The target is a roadblock/LC7 domain-containing protein from Micromonospora: MHGCVLGGVDGLLVTHNLQNGADPDDLAALAATMFGLGRQVGSRLGQGDFQQSTVRNEGGYLSVYAVSPQALLAVVGTDSINVARLHLHAPTTAARLGGLLDGVVPTSS

The starting design is a 72-residue, three-helix minibinder: SWSDAERRRALRAFLERYAREYGRGGPDPSEEETEEIAIQIDLLRLIIAYIADSPEDRERYRRELRRLEAAL

Co-folded model of the target and the binder:
């Protein structure tokens, strides 16, 4: 099982590309929960805004990245050896997604 | 499991909430398909590069990526 979910901070699914077996609505809800906990950590420890959170289990991982103040990118995979490379590059994808969600095409058209 | 139509409906609902709550313009309804395609291209590139773990999966994703890029 692997792929991506784009979800709101409210836990509602925006879109996804997932392989086999996972319910994208469940992953969007889990990502929002991880965001909420991470936000509390940043607030209570004075560390600033949420950037990312990862849960690693024996069989895989779920990583959550901030896309915008309203949106989250969740990544699920099974091969934890690639997680360090993912963390290095996923923020760039998250920034591009944030631009797309903000409607890079002006509303005049 | 989700059809393309279901994905577009979910994206539209999110963009409407975003516009209402935060005062930011999103693409109008005529641009929603292009917006979803652009989002999917970015997701596929991330999956191909850092998430998929077999050559067979990567080739399947690359075919889909090429299809979406041609649709823009």
């Amino acid at each position: 099982m692997h792929g991506c979910v784009l979800g709101g901070v409210d836990g509602l699914l925006v879109t996804h590309n997932l392989q086999n077996g996972a319910d994208p609505d469940d992953l969007a809800a889990l990502a929002a929960t991880m965001f909420g906990l991470g936000r509390q950590v940043g607030s209570r420890l004075g560390q600033g805004d949420f950037q990312q959170s990862t849960v690693r289990n024996e069989g895989g991982y779920l990583s959550v990245y901030a896309v915008s103040p309203q949106a989250l990118l969740a990544v699920v995979g099974t091969d934890s050896i690639n997680v360090a490379r993912l963390h290095l590059h996923a923020p760039t994808t998250a920034a591009r997604l944030g631009g797309l969600l903000d409607g890079v095409v002006p509303t005049s058209s | 499991s989700w059809s393309d139509a279901e994905r577009r409906r979910a994206l539209r609902a999110f963009l409407e909430r975003y516009a209402r709550e935060y005062g930011r313009g999103g693409p109008d309804p005529s641009e929603e398909e292009t917006e979803e395609i652009a989002i999917q291209i970015d997701l596929l590139r991330l999956i191909i590069a850092y998430i998929a773990d077999s050559p067979e999966d990567r080739e399947r994703y690359r075919r889909e990526l090429r299809r979406l890029e041609a649709a823009l």

The binder's second helix lies across a largely nonpolar surface that includes the target's Cys4, Leu6, Leu86, Leu97 and Leu100. Its first helix covers target Val14 and Leu101, and its third reaches target His2. All structures and binding changes here are computational predictions, not observations. Mutated residues always belong to the binder, and the partners they touch to the target.

Trial 1 combines Arg7→Lys, Tyr22→Leu and Gln40→Ile. Arg7 grazes Val14 through His16, Tyr22 rests on Gln70, and Gln40 hydrogen-bonds to Thr15, Asn17 and the His16 backbone. The variant ranks far lower than the start, with no reliable pose. Isoleucine cannot replace glutamine's hydrogen bonds, a plausible cause, though not an isolated one.

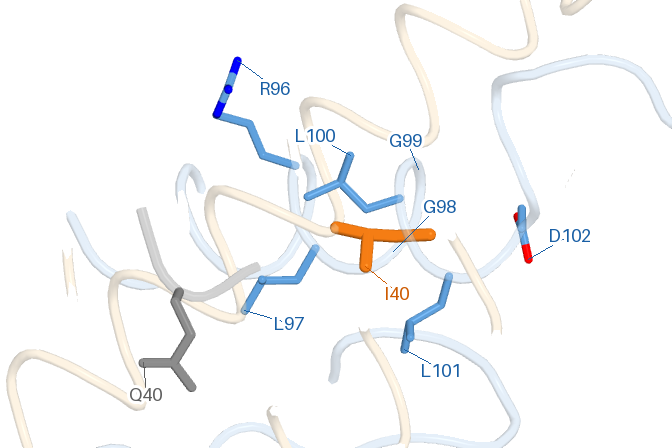
Gln40→Ile overlaid on the earlier pose, with the old side chain gray, the new one orange and target residues Arg96 through Asp102 blue. Throughout, dashed lines are the polar contacts of just the one model drawn; the text follows the consensus of the predictions, so the two can differ.

Trial 2 makes Asp57→Asn, at a residue that just brushes His2. Predicted binding is much weaker, and the placement is uncertain. So faint a contact does not explain the loss.

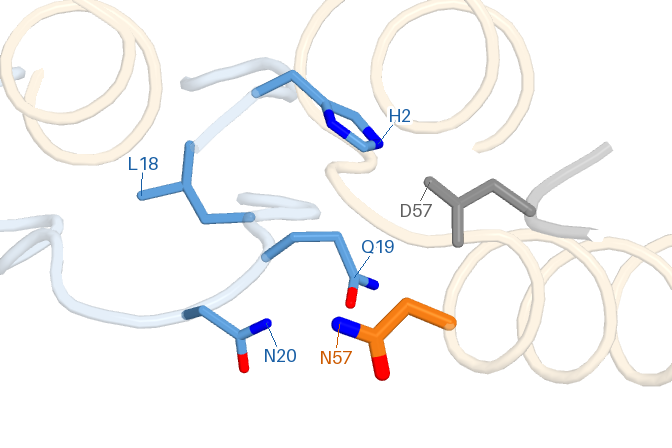
Asp57→Asn overlaid on the earlier pose, with target His2 and Gln19.

Trial 3 brings Leu43→Ile, Leu44→Val, Asp53→Gly and Arg60→Pro. Leu43 sits against Cys4 and His16, Leu44 skims Asn17, Asp53 skims Thr78 and Asp79, and Arg60 has no regular partner. This design ranks far lower and finds no convincing pose. Proline and β-branched side chains may destabilize the helices.

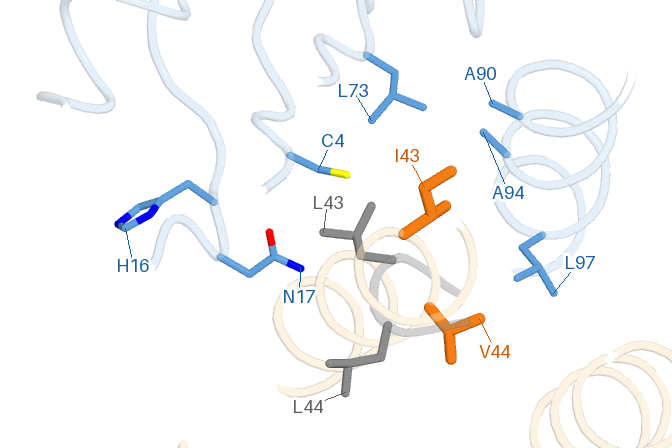
Leu43→Ile and Leu44→Val with target Cys4, His16 and Asn17.

Trial 4 tries Tyr22→His, Arg24→Leu, Gln40→Lys and Ala49→Gly. Tyr22 and Gln40 have their original partners, Arg24 forms a salt bridge with Asp102, and Ala49 makes no lasting contact. The result is predicted to bind more weakly. His22 hydrogen-bonds to Gln70 and Leu24 meets Val105, but these probably cannot repay the lost salt bridge and glutamine hydrogen bonds.

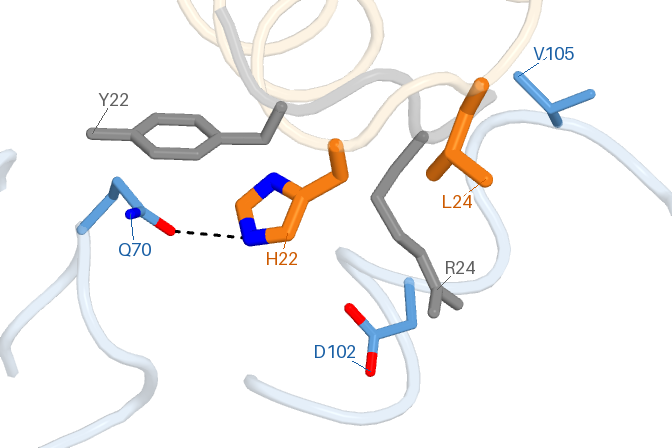
Arg24→Leu and Tyr22→His with target Gln70, Asp102 and Val105.

In trial 5, Ala38→Glu alters a residue lying against Leu100. It ranks higher and becomes the incumbent, the design that subsequent trials build on. Glu38 touches the same leucine, so the contacts leave the gain unexplained.

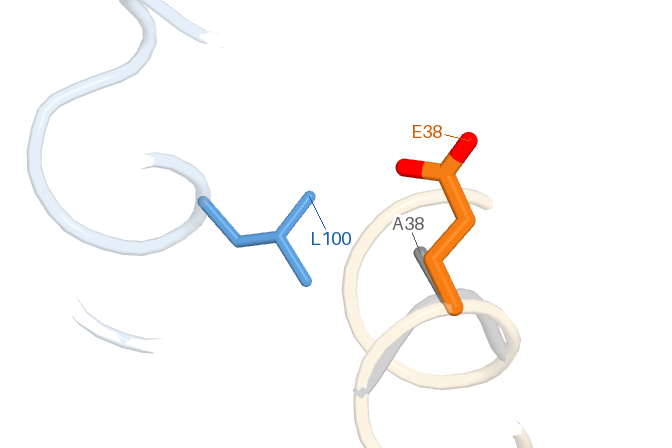
Ala38→Glu beside target Leu100.

Trial 6 introduces Arg7→Gln, Ile39→Leu and Tyr50→Ile. Arg7 now bonds to the His16 backbone, Ile39 nestles among Leu6, Leu97 and Leu100, and Tyr50 lies against Arg85 and His89, hydrogen-bonding to the latter. Modelled binding weakens. Gln7 bonds to Thr15, Leu39 trades Leu97 for Leu101, and Ile50 reaches Ile81 and Leu86 but not His89. Any of these exchanges could be responsible.

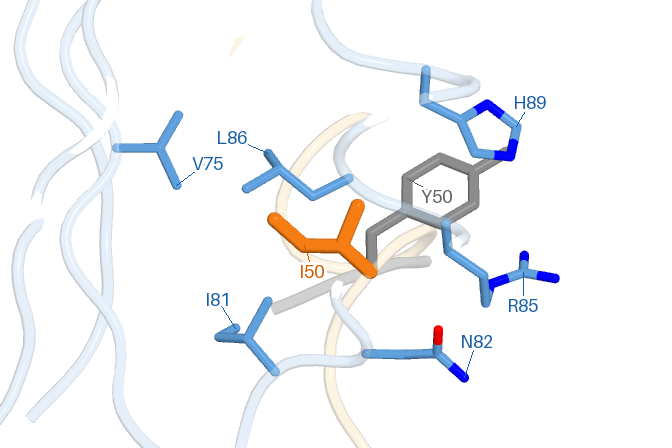
Tyr50→Ile with target Ile81, Arg85, Leu86 and His89.

Trial 7 is Ala10→Ser, where alanine leans on Val14. The ranking is essentially unchanged, and the incumbent stays. Serine hydrogen-bonds to the backbone of Leu13 and Val14, perhaps only offsetting the cost of taking its hydroxyl out of water.

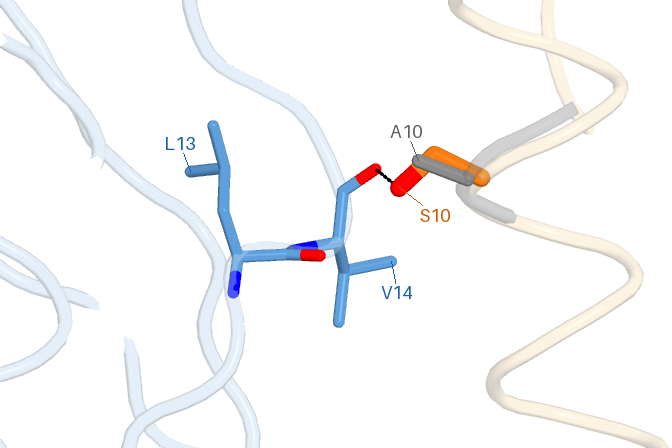
Ala10→Ser beside target Leu13 and Val14.

Trial 8 repeats Ala10→Ser alongside Tyr22→Leu, Asp28→Thr and Glu36→Arg. Ala10 touches Val14, Tyr22 hydrogen-bonds to Ser68 and Gln70, Asp28 has no steady partner, and Glu36 grazes Thr15. The combination is predicted to bind more tightly, and all four mutations are kept. Ser10 makes its backbone bonds again and binder Leu11 gains a main-chain hydrogen bond with Val14, while the other new residues hold no lasting contact. Since serine alone is neutral, the gain presumably needs at least one of them.

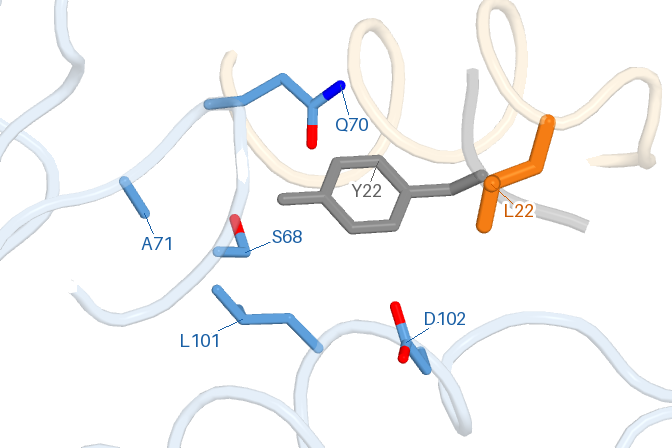
Tyr22→Leu with target Ser68 and Gln70.

Trial 9 makes Tyr18→Leu. The tyrosine touches Gln70 and Leu101 and hydrogen-bonds to Asp102. Leucine ranks higher and joins the incumbent. It retains Gln70 and Leu101 while giving up Asp102, and binder Ser10 settles against Val14. A smaller nonpolar side chain may let the first helix seat better.

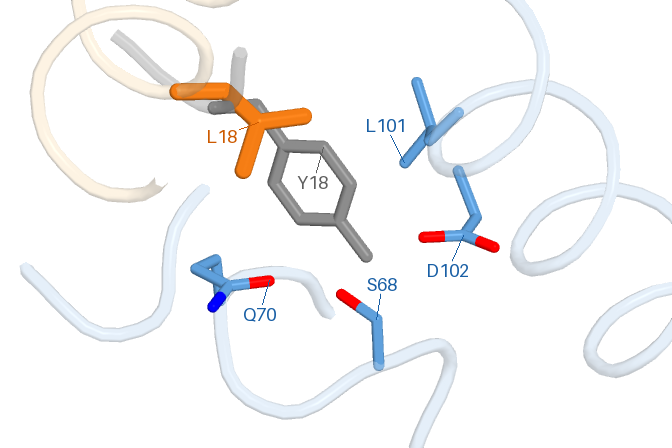
Tyr18→Leu with target Gln70, Leu101 and Asp102.

Trial 10 groups Glu21→Leu, Ile39→Val and Ala71→Gln. Glu21 brushes Gln70, Ile39 contacts Leu6 and Leu97, and binder Ala71 has no regular partner. Predicted binding is far weaker. Val39 no longer reaches Leu6, neither of the other new residues engages the target, and binder Arg7 loses its bond to the His16 backbone. Both losses may contribute.

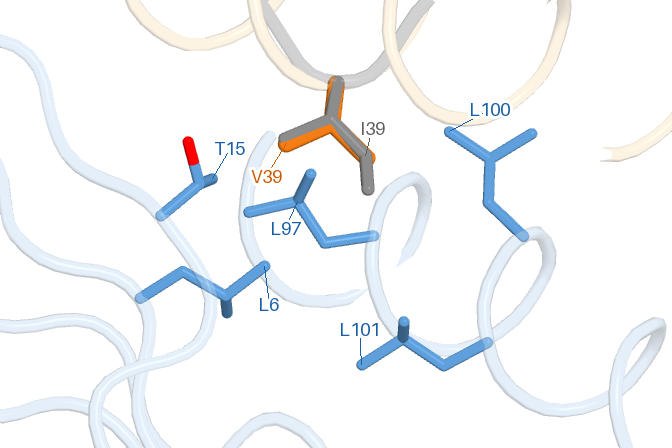
Ile39→Val with target Leu6, Leu97 and Leu100.

Trial 11 tests Glu31→Ile, Glu35→Leu and Asp53→Arg. Glu31 skims Val104, Glu35 lies on Leu100 and Val104 and bonds to the Leu101 backbone, and Asp53 bonds to Thr78 and Ser80. The variant ranks about level and is not kept. Ile31 and Leu35 both cover Val104, but the bonds to Leu101 and Ser80 disappear, so gains and losses may cancel.

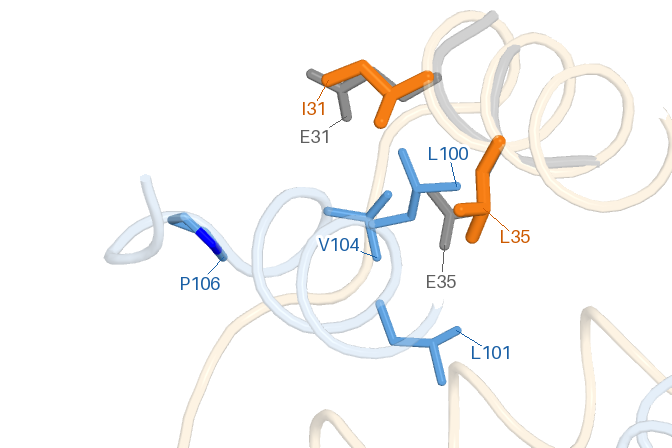
Glu35→Leu and Glu31→Ile with target Leu100, Leu101 and Val104.

In trial 12, Ile51→Val shortens a side chain resting on His2 and Val75. Predicted binding hardly moves, and isoleucine stays. Valine keeps both partners, suggesting the extra carbon matters little here.

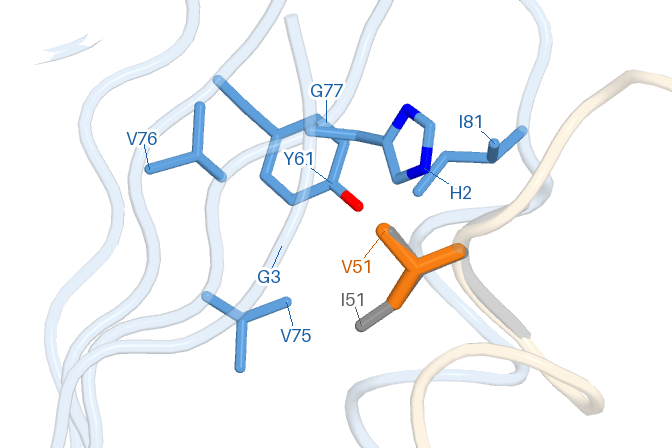
Ile51→Val with target His2 and Val75.

Trial 13 combines Ser10→Lys, Leu11→Tyr, Glu31→Lys and Tyr61→Leu. Ser10 and Leu11 engage Val14, Glu31 grazes Val104, and Tyr61 touches Gln19 and hydrogen-bonds to His2. The design ranks far lower. Its pose shifts, the first three new residues lack steady contacts, and Leu61 only brushes Gln19. Binder Arg7 and Phe14 also lose His16 and Val14, respectively. Bulkier residues at 10 and 11 may pry the first helix away, though the other mutations could share the blame.

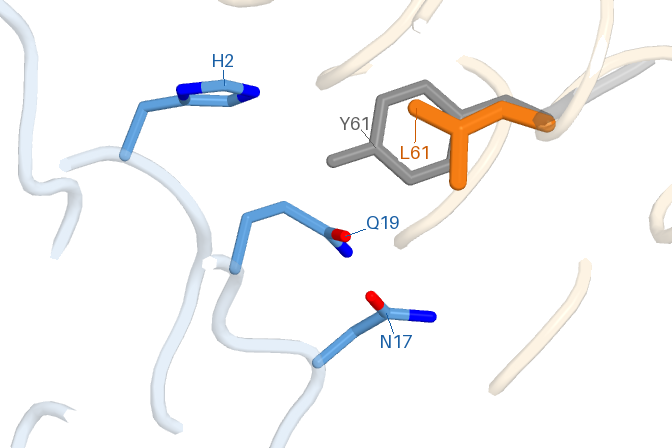
Tyr61→Leu with target His2, Asn17 and Gln19.

Trial 14 takes Ile39→Val alone, where isoleucine spans Leu6 and Leu97. It is predicted to bind more weakly. Valine keeps only Leu97, probably leaving a gap at Leu6. The drop is smaller than in trial 10, implying that the other mutations there add to the cost.

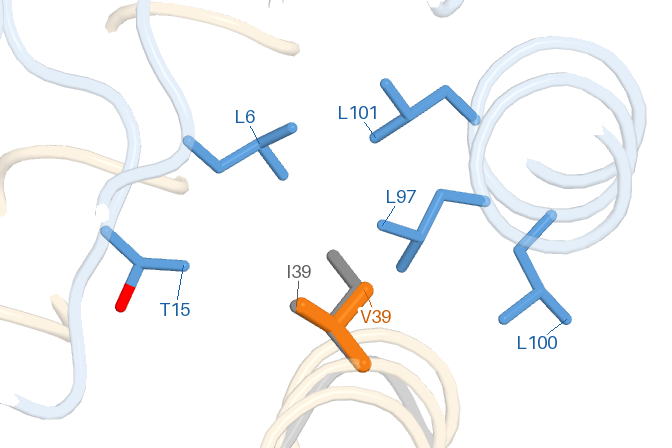
Ile39→Val with target Leu6 and Leu97.

Trial 15 makes Ser10→Thr, at a residue lying against Val14. It ranks about the same, so serine remains. Threonine bonds to the Val14 backbone, and the site seems to accept several small side chains.

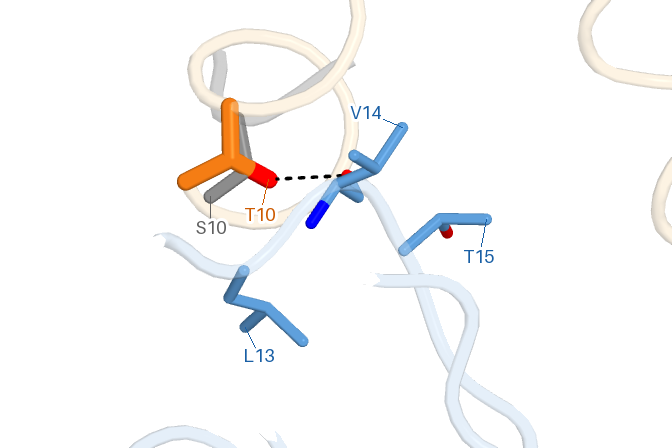
Ser10→Thr with target Leu13, Val14 and Thr15.

Trial 16 joins Glu35→Thr, Ile39→Val and Asp42→Glu. Glu35 contacts Leu100, Leu101 and Val104, Ile39 spans Leu6 and Leu97, and Asp42 touches Leu97 and forms a salt bridge with Arg96. Predicted binding tightens, making this the incumbent. Thr35 keeps only Val104, Val39 again misses Leu6, and Glu42 lies against Arg96 and Leu97 without the salt bridge. Elsewhere, binder Arg17, Leu18 and Arg24 gain Leu12, Val105 and Pro106, respectively, while binder Tyr50 loses Leu86 and Tyr61 loses Gln19. Because valine alone ranks lower, one or both companion mutations apparently compensate, perhaps by adjusting how the helix sits.

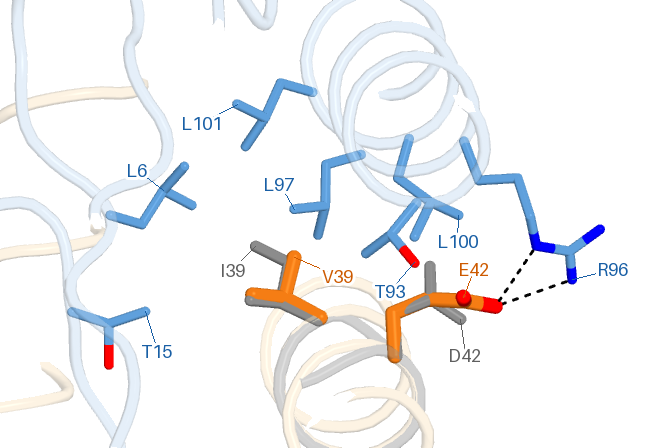
Ile39→Val and Asp42→Glu with target Leu6, Arg96 and Leu97.

That design is the best overall and ranks far higher than the start, with a confidently predicted interface. It carries Ala10→Ser, Tyr18→Leu, Tyr22→Leu, Asp28→Thr, Glu35→Thr, Glu36→Arg, Ala38→Glu, Ile39→Val and Asp42→Glu.

Its sequence is: SWSDAERRRSLRAFLERLARELGRGGPTPSEEETTRIEVQIELLRLIIAYIADSPEDRERYRRELRRLEAAL

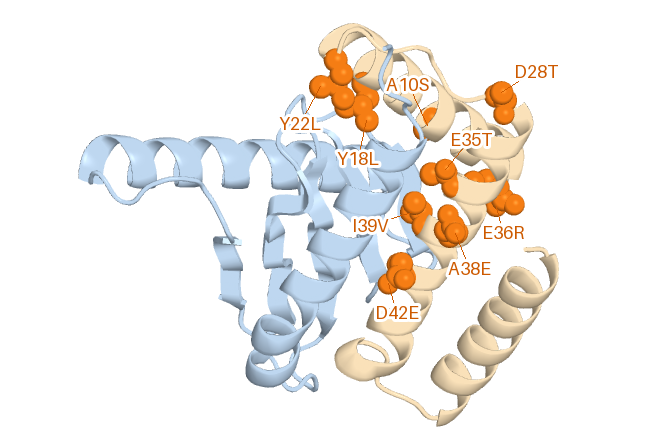
The final complex, with the target pale blue, the binder pale orange and side chains that differ from the start as orange spheres.

For this target, the predictions favor a nonpolar face on the binder's second helix: positions 39, 43, 46, 47 and 51 cover target Leu97, Cys4, Ala90 and Val75. Polar anchors accompany it in every incumbent, with binder Gln40 bonding to Thr15 through Asn17, Tyr50 to His89 and Tyr61 to His2. Binder Arg17 and Arg24 pair with target Asp10 and Asp102. None of these anchors is tested alone. On the first helix, the favored pattern is a small residue at 10, Phe14 against target Val14, and leucine over tyrosine at 18. Glutamate outranks alanine at 38.

The predictions argue against replacing binder Asp57 with asparagine, or shortening Ile39 without the accompanying changes at 35 and 42. More tentatively, they discourage bulk at 10 and 11, replacing Gln40, and putting proline or glycine into the helices.